Interviewer: The target is an S-protein homolog from Solanoideae: MSSSLKFQLSILVYLFFFLSSFPFYGTSTKFFMPFFNVNVIDELIDPLDMDCAINGITQPRVSLRQSHLHKYSVDVGAQEEATLLCNMTSGPRSGSFLLFKYSRDIPRCEIKDKRCTWNLMPTGLYLFFNSQQNLIFNWTMSS

The starting design is a 64-residue minibinder: METFLTPYDDGEFKARLRFEVNKPSPGEPPVMIEVLAEEPPSEAVKRRITKFARRFLRERGAIA

Folding the sequences together gives this model.
């Protein structure tokens, strides 16, 4: 009689632990999909107009003056290609430039600070990496 | 705001995921990820979950 009850109790305890092991016991971790800052520093004499899209989503037009900075926060998500595409005009200078592409820029920008920094000079668009300014794009010049 | 619920299992980590997709605003992240699991995800697991989330949401037209 006592051994039958002990066996039944053992089975019930085992089933209880087994069943309670299937439900997820609660931790809740909340975080945002990651982002990356793209800084654009204007060193041009003529006023700069920028029409940019983040991941294909059009942003409000931005007008910058010399020595001013504008920041775009790009949602980089998983490993798919996050982008920042900007149409720029400044006097005779214009162009459509891919200022951020995840696979291209993550290996070279300031990863610890989640930051890519562009310097817009009369001679072109410079990206800061390897402790120096690197010319990446040339302006299209009007006649 | 859109909310999505989905199971997640990458062979090493099991969870239920909840995504809150907000309207895009300049400079603000549009997607919050909540991970419901037996243990908190490591940073490596968070990276895998983020990749899954982007694909999942893009397939459904919720993000670009």
């Amino acid at each position: 009689m006592s051994s039958s009850l002990k066996f039944q109790l053992s089975i019930l305890v085992y089933l209880f632990f087994f069943l309670s092991s299937f439900p997820f016991y609660g931790t809740s971790t909340k975080f945002f999909m990651p982002f990356f800052n793209v800084n654009v520093i204007d060193e041009l004499i003529d006023p700069l107009d920028m029409d940019c899209a983040i991941n294909g989503i059009t942003q409000p037009r931005v007008s910058l003056r010399q020595s001013h900075l504008h920041k775009y926060s790009v949602d980089v998500g998983a490993q798919e290609e996050a982008t920042l595409l900007c149409n720029m005009t400044s006097g005779p200078r214009s162009g459509s430039f891919l200022l951020f592409k995840y696979s291209r820029d993550i290996p070279r920008c300031e990863i610890k600070d989640k930051r890519c920094t562009w310097n817009l000079m009369p001679t072109g668009l410079y990206l800061f990496f390897n402790s120096q300014q690197n010319l990446i794009f040339n302006w299209t010049m009007s006649s | 705001m859109e909310t999505f619920l989905t199971p997640y299992d990458d062979g090493e980590f099991k969870a239920r995921l909840r995504f809150e997709v907000n309207k895009p605003s300049p400079g603000e992240p549009p997607v919050m990820i909540e991970v419901l699991a037996e243990e908190p995800p490591s940073e490596a697991v968070k990276r895998r979950i983020t990749k899954f989330a982007r694909r999942f949401l893009r397939e459904r037209g919720a993000i670009a």

How does it sit?

Designer: Its third strand pairs with a target strand, Val31, Ile33, Val35 and Ala37 making backbone hydrogen bonds to target Met33, Phe31, Thr29 and Thr27. From its helix, Lys46 rests on target Phe31, Thr50 on target Pro34, and Arg54 on target Met33, Gly77 and Ala78. All structures and binding outcomes here are computed, not measured.

Interviewer: In the first trial, does Lys14Arg/Glu38Pro impair binding?

Designer: Yes, predicted binding falls sharply. Lys14 has no lasting contact, while Glu38 grazes target Phe24, Tyr25 and Thr27. The variant cannot be placed reliably. Proline may constrain the loop leaving the paired strand.

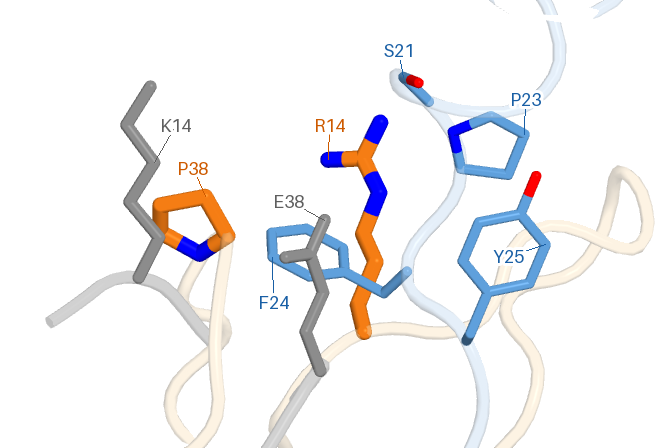
Glu38Pro/Lys14Arg overlaid on the starting pose, with old side chains gray, new ones orange, and target Phe24 and Tyr25 blue. These views use one predicted model apiece and draw its polar contacts as dashes; the text goes by what most predictions agree on, which may be fewer bonds.

Interviewer: Where does Glu39Gly/Arg54Glu stand against the parent, the best design so far?

Designer: Far behind in the prediction, with no dependable pose. Glu39 only brushes target Thr27, so reversing the charge of the well-packed Arg54 seems the likelier cause.

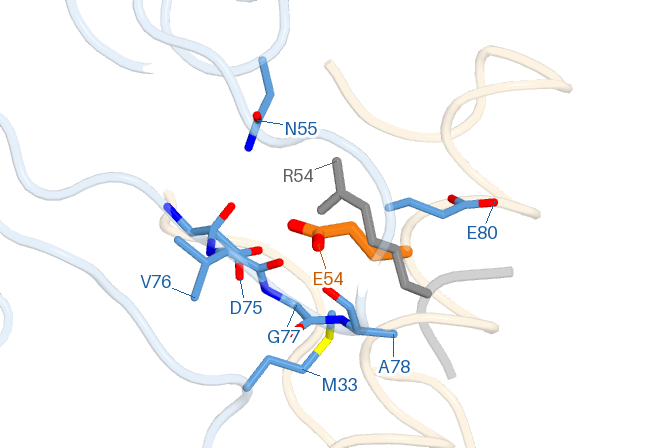
Arg54Glu overlaid on the parent's pose, near target Met33, Asp75 and Ala78.

Interviewer: Does Pro40Ser/Arg54Asn make it bind better?

Designer: No, it is predicted to bind much worse, and its placement is uncertain. Serine may loosen the loop where Pro40 meets target Thr27, and asparagine lacks arginine's reach.

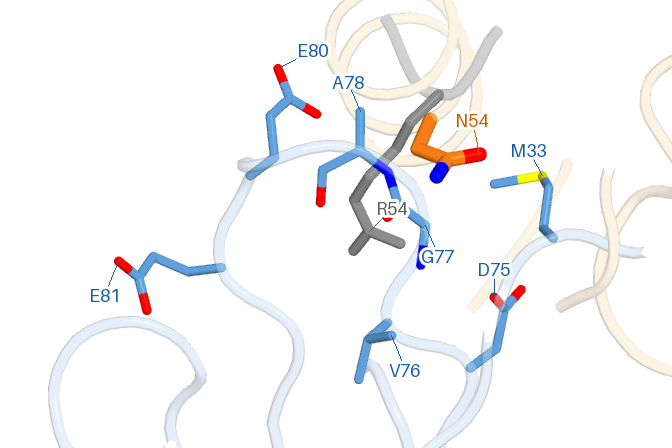
Arg54Asn overlaid on the parent's pose, beside target Met33, Gly77 and Ala78.

Interviewer: Does Ala15Met/Arg58Thr give a better or a worse binder?

Designer: A much worse one, as modelled, without a reliable pose. Neither original residue touches the target steadily, so the contacts don't explain it.

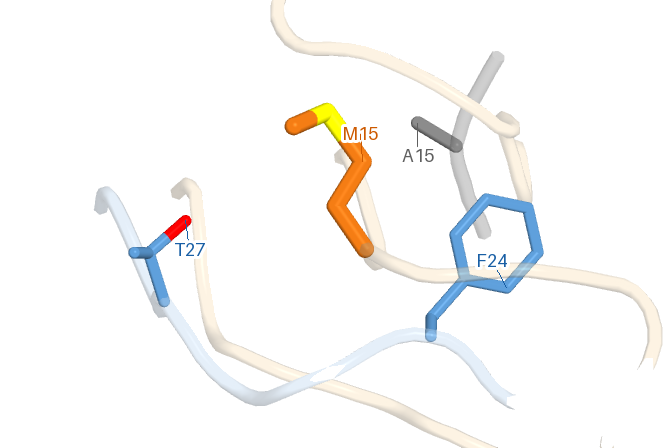
Ala15Met overlaid on the parent's pose, with target Phe24 and Thr27.

Interviewer: Is binding worse or better with Val35Asn/Glu39Tyr?

Designer: Far worse, by prediction, and no clear pose emerges. Glu39 is peripheral, but Val35 pairs with target Thr29. Asparagine favors strands less than valine does, which could weaken that pairing.

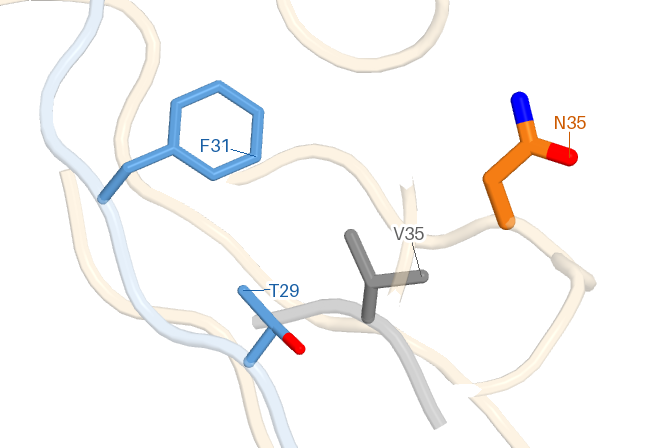
Val35Asn overlaid on the parent's pose, beside target Thr29 and Phe31.

Interviewer: Does Asn22Val/Pro29Val/Leu36Ile/Glu38Arg impair binding?

Designer: No, predicted binding improves, and this becomes the parent. Position 22 stays off the interface and 38 stays at its fringe. Positions 29 and 36 trade packing against target Phe32 and Ser28 for glancing contact with target Ser73 and Thr27. None of that accounts for the gain.

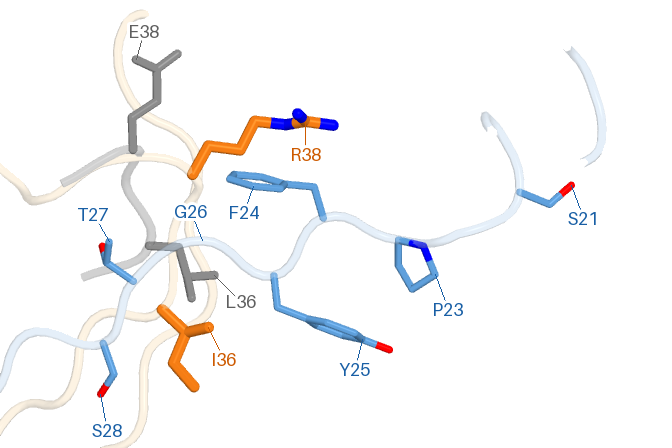
Glu38Arg and Leu36Ile, with target Phe24 through Ser28.

Interviewer: Where does Glu34Trp/Lys46Glu stand relative to that parent?

Designer: Behind it in predicted binding, with its pose unresolved. Glu34 hydrogen-bonds to target Ser28 and lies against target Lys30, a setting that probably suits an acid better than tryptophan. Glutamate at 46 also offers target Phe31 less hydrocarbon than lysine does.

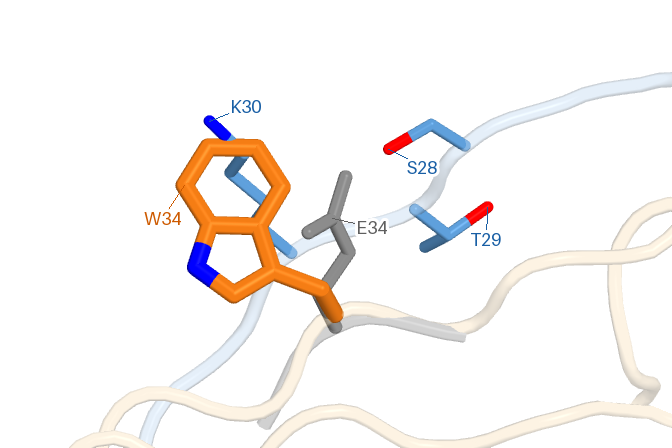
Glu34Trp overlaid on the parent's pose, near target Ser28 and Lys30.

Interviewer: Does Arg18Asp/Ile33His/Val35Tyr/Lys46Leu improve binding?

Designer: No, computed binding drops steeply, leaving no trustworthy pose. Aspartate might relieve Arg18's repulsion from target Lys30. But Ile33 covers target Phe31 and Met33, and a polar histidine there, with bulky tyrosine nearby, may spoil the fit.

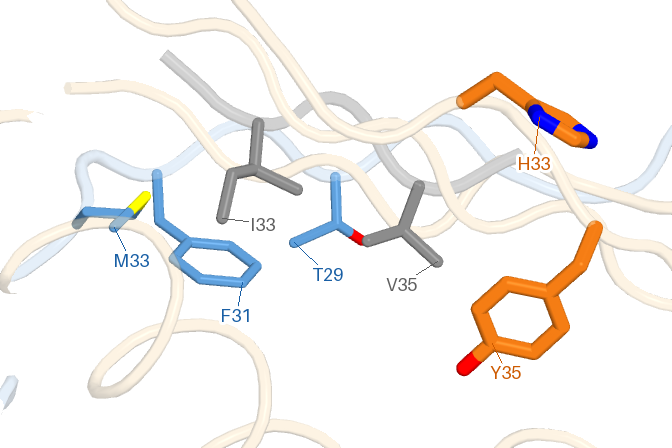
Val35Tyr and Ile33His overlaid on the parent's pose, with target Thr29, Phe31 and Met33.

Interviewer: Does Ile36Leu/Thr50Ile make a better or a worse binder?

Designer: A better one in the prediction, and both changes carry forward. Leu36 regains target Ser28. Position 50 shifts from target Met33 to Phe31 while keeping target Pro34, a nonpolar patch that plausibly prefers isoleucine. Elsewhere, Pro26 reaches target Pro60 and Val62, and Val29 gains a backbone hydrogen bond to target Ser73. Neither change can take sole credit.

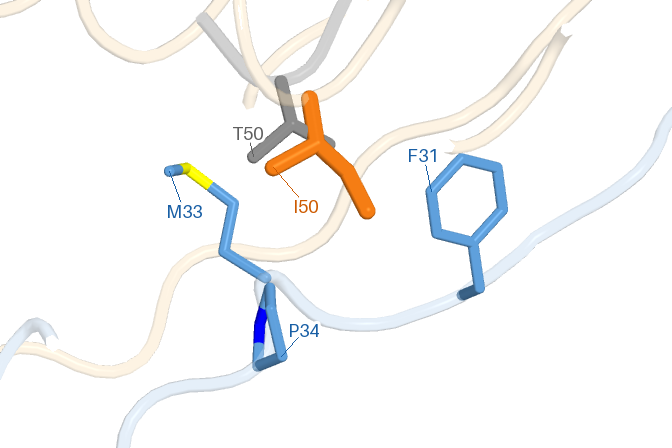
Thr50Ile, with target Phe31, Met33 and Pro34.

Interviewer: Is binding worse or better with Ala15Gly/Val45Ala?

Designer: Worse, as computed. Neither position holds the target before or after. Trimming side chains from a strand and the helix might destabilize the binder itself.

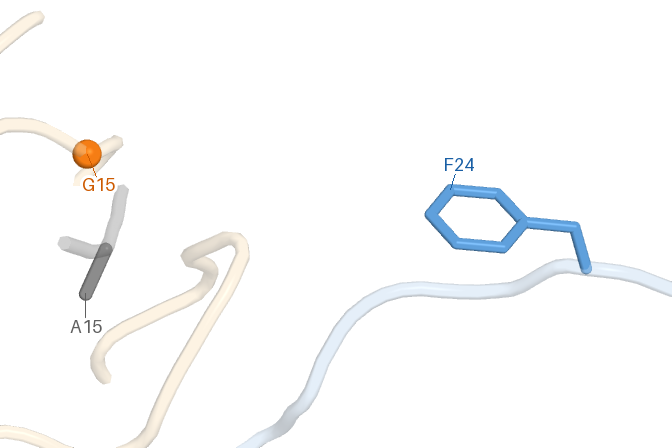
Ala15Gly, with target Phe24.

Interviewer: Does Pro30Asn/Ala44Asp impair binding?

Designer: No, predicted binding improves greatly, making this the parent. Pro30 only skims target Ser73, whereas Asn30 lies against target Phe32. Position 44 makes no steady contact either way. Val29, Ile49 and Arg54 pick up target Phe35, Phe31 and Met33 respectively, though Pro26 loses its packing and Arg54 stops packing against target Asp75. Removing proline may let the strand settle, but the trial doesn't isolate that.

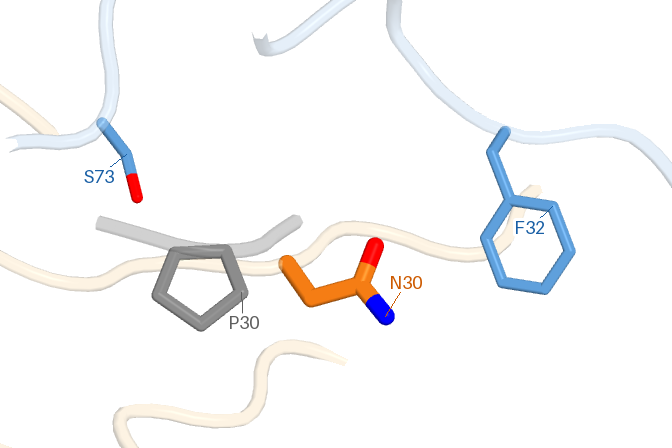
Pro30Asn, with target Phe32 and Ser73.

Interviewer: Where does Arg16Trp/Arg18Tyr/Met32Leu/Leu36Trp stand?

Designer: Far behind the parent, by prediction, and without a settled pose. Flexible Met32 fits against target Lys30 and Phe32, and Leu36 against target Ser28. Branching at 32 or bulk at 36 could disturb that, though the other changes may contribute.

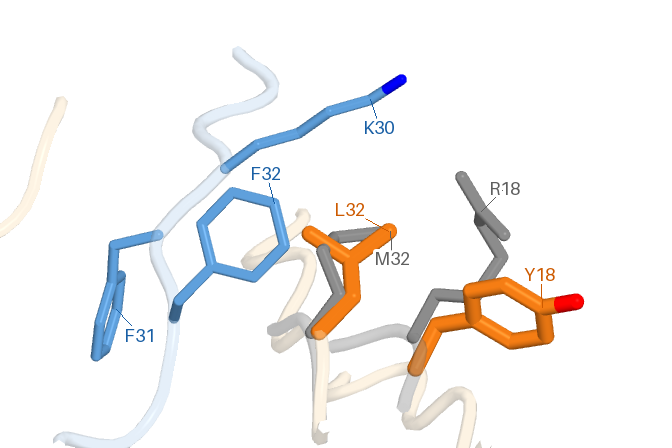
Met32Leu and Arg18Tyr, with target Lys30, Phe31 and Phe32.

Interviewer: Does Gly27His/Arg54Asn make it bind better?

Designer: No, modelled binding is much weaker and the placement doubtful. In this parent, Gly27 shares a backbone hydrogen bond with target Ser73. Arg54 forms a salt bridge with target Asp75, hydrogen-bonds to the target's Gly77 backbone, and leans on its Met33 and Ala78. Short, neutral asparagine is unlikely to do all that.

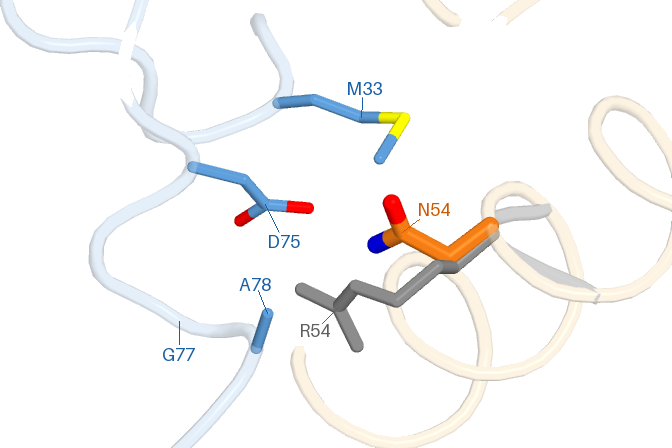
Arg54Asn overlaid on the parent's pose, with target Met33, Asp75, Gly77 and Ala78.

Interviewer: Is Val29Pro/Arg38Pro/Asp44Glu/Ile50Thr a better or a worse binder?

Designer: A far worse one, as predicted. Pro29 loses target Phe35 and the hydrogen bond to target Ser73, and Gly27's bond goes too. Thr50 slips from target Phe31 to Met33, while Val35 and Ile49 also leave that ring. Contacts at 38 and 44 hardly alter, so the damage plausibly lies around 29 and 50.

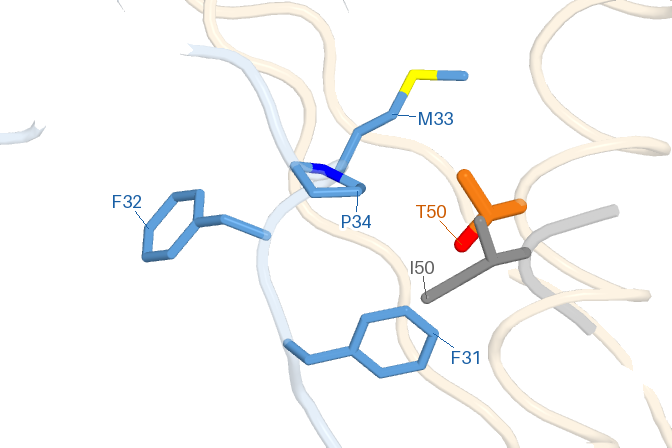
Ile50Thr, with target Phe31 through Pro34.

Interviewer: Is binding worse or better with Pro40Glu/Pro41Glu/Arg54Lys/Ala64Leu?

Designer: Much worse in the prediction. Both glutamates contact target Thr29, and Leu64 stays marginal. Lys54 keeps the salt bridge to target Asp75 but loses target Gly77 and Ala78, and Ile49 leaves target Phe31. New contacts, including a bridge from Arg58 to target Asp75, don't compensate. Arginine's shape or the prolines' rigidity may matter more.

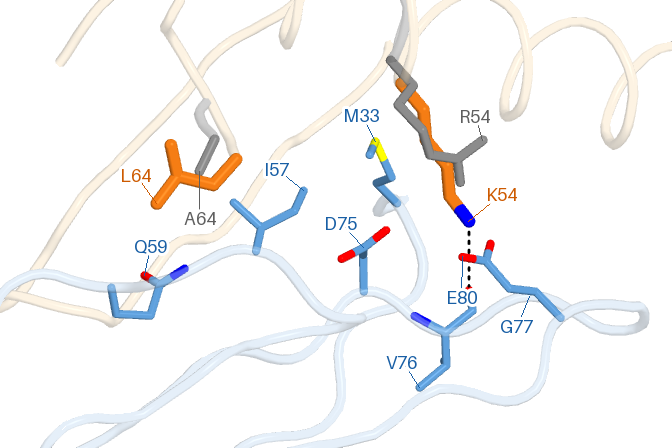
Arg54Lys and Ala64Leu, with target Met33, Ile57, Gln59 and Asp75.

Interviewer: Does Asn30His/Val35Arg impair binding?

Designer: Yes, predicted binding is severely impaired, with no convincing pose. Asn30 meets target Phe32, and Val35 now touches target Phe31 besides pairing with target Thr29. Long, charged arginine probably fits poorly where compact valine sits.

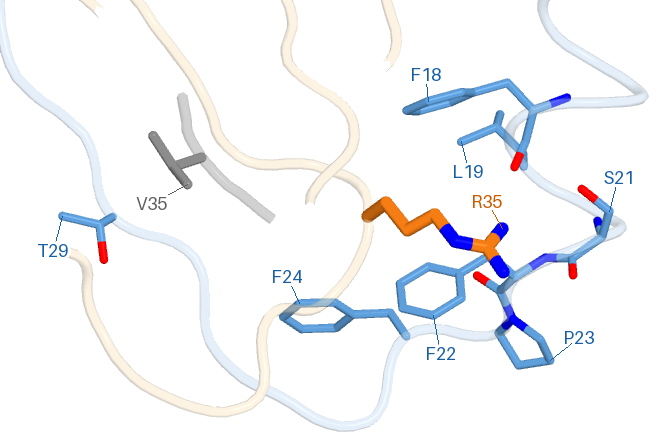
Val35Arg overlaid on the parent's pose, near target Phe22, Phe24 and Thr29.

Interviewer: Where does Pro7Phe/Arg54Val stand?

Designer: Far behind the parent, as computed. Position 7 stays off the interface. Val54 retains target Met33 and Ala78 but cannot make arginine's polar bonds, and Ile49 loses target Phe31. Gains such as a salt bridge from Glu28 to target Lys71 don't offset this, suggesting that packing alone is insufficient at 54.

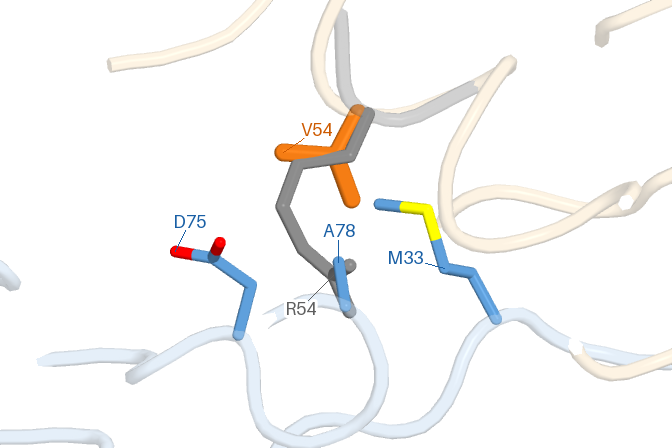
Arg54Val, with the parent overlaid on the variant's pose beside target Met33, Asp75 and Ala78.

Interviewer: Does Arg16Val/Gly27Tyr/Val31Met/Ala37Asn improve binding?

Designer: No, it is expected to bind far worse. Tyr27 adds packing against target Gln59, Pro60, Val62, His70 and Tyr72, and the backbone pairing at 27, 31 and 37 survives. Met31 does lose target Phe35, but the contacts don't readily explain so large a fall.

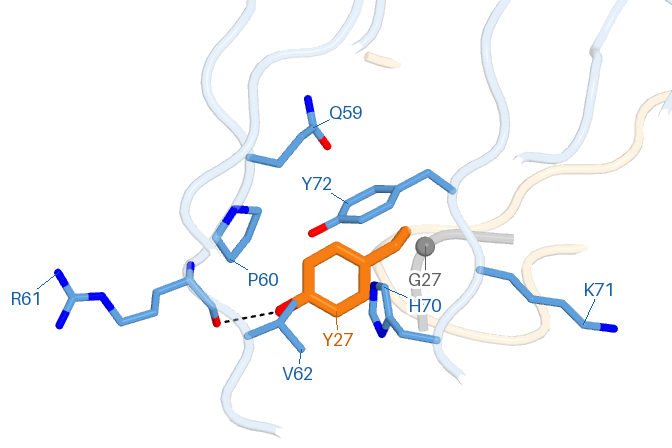
Gly27Tyr, with target Gln59, Pro60, Val62, His70 and Tyr72.

Interviewer: Which design is best overall?

Designer: The one carrying Asn22Val/Pro29Val/Pro30Asn/Glu38Arg/Ala44Asp/Thr50Ile. It is predicted to bind far better than the start, with a confidently modelled interface: METFLTPYDDGEFKARLRFEVVKPSPGEVNVMIEVLAREPPSEDVKRRIIKFARRFLRERGAIA

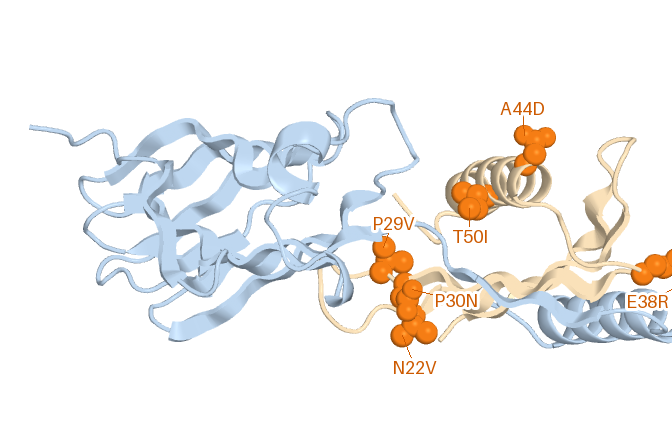
The final complex, with the target pale blue, the binder pale orange, and side chains that differ from the start as orange spheres.

Interviewer: What does this target want from a binder?

Designer: The predictions favor a strand paired with target Thr27 through Met33. Branched, nonpolar Val31, Ile33 and Val35 cover the target's Phe35, Met33 and Phe31, while Met32, Glu34 and Leu36 meet its Phe32, Lys30 and Ser28. From the helix, they favor Lys46, Ile49 and Ile50 around target Phe31, and arginine at 54, which combines packing with polar bonds to target Asp75 and Gly77. Leading into the strand, they favor Gly27 and Val29 bonded to target Ser73, and Asn30 against target Phe32.

They disfavor designs that replace Arg54, put polar or bulky residues at 33 or 35, enlarge Gly27, or carry proline at 29, 30 or 38. Every trial combines changes, so each of these preferences remains an inference.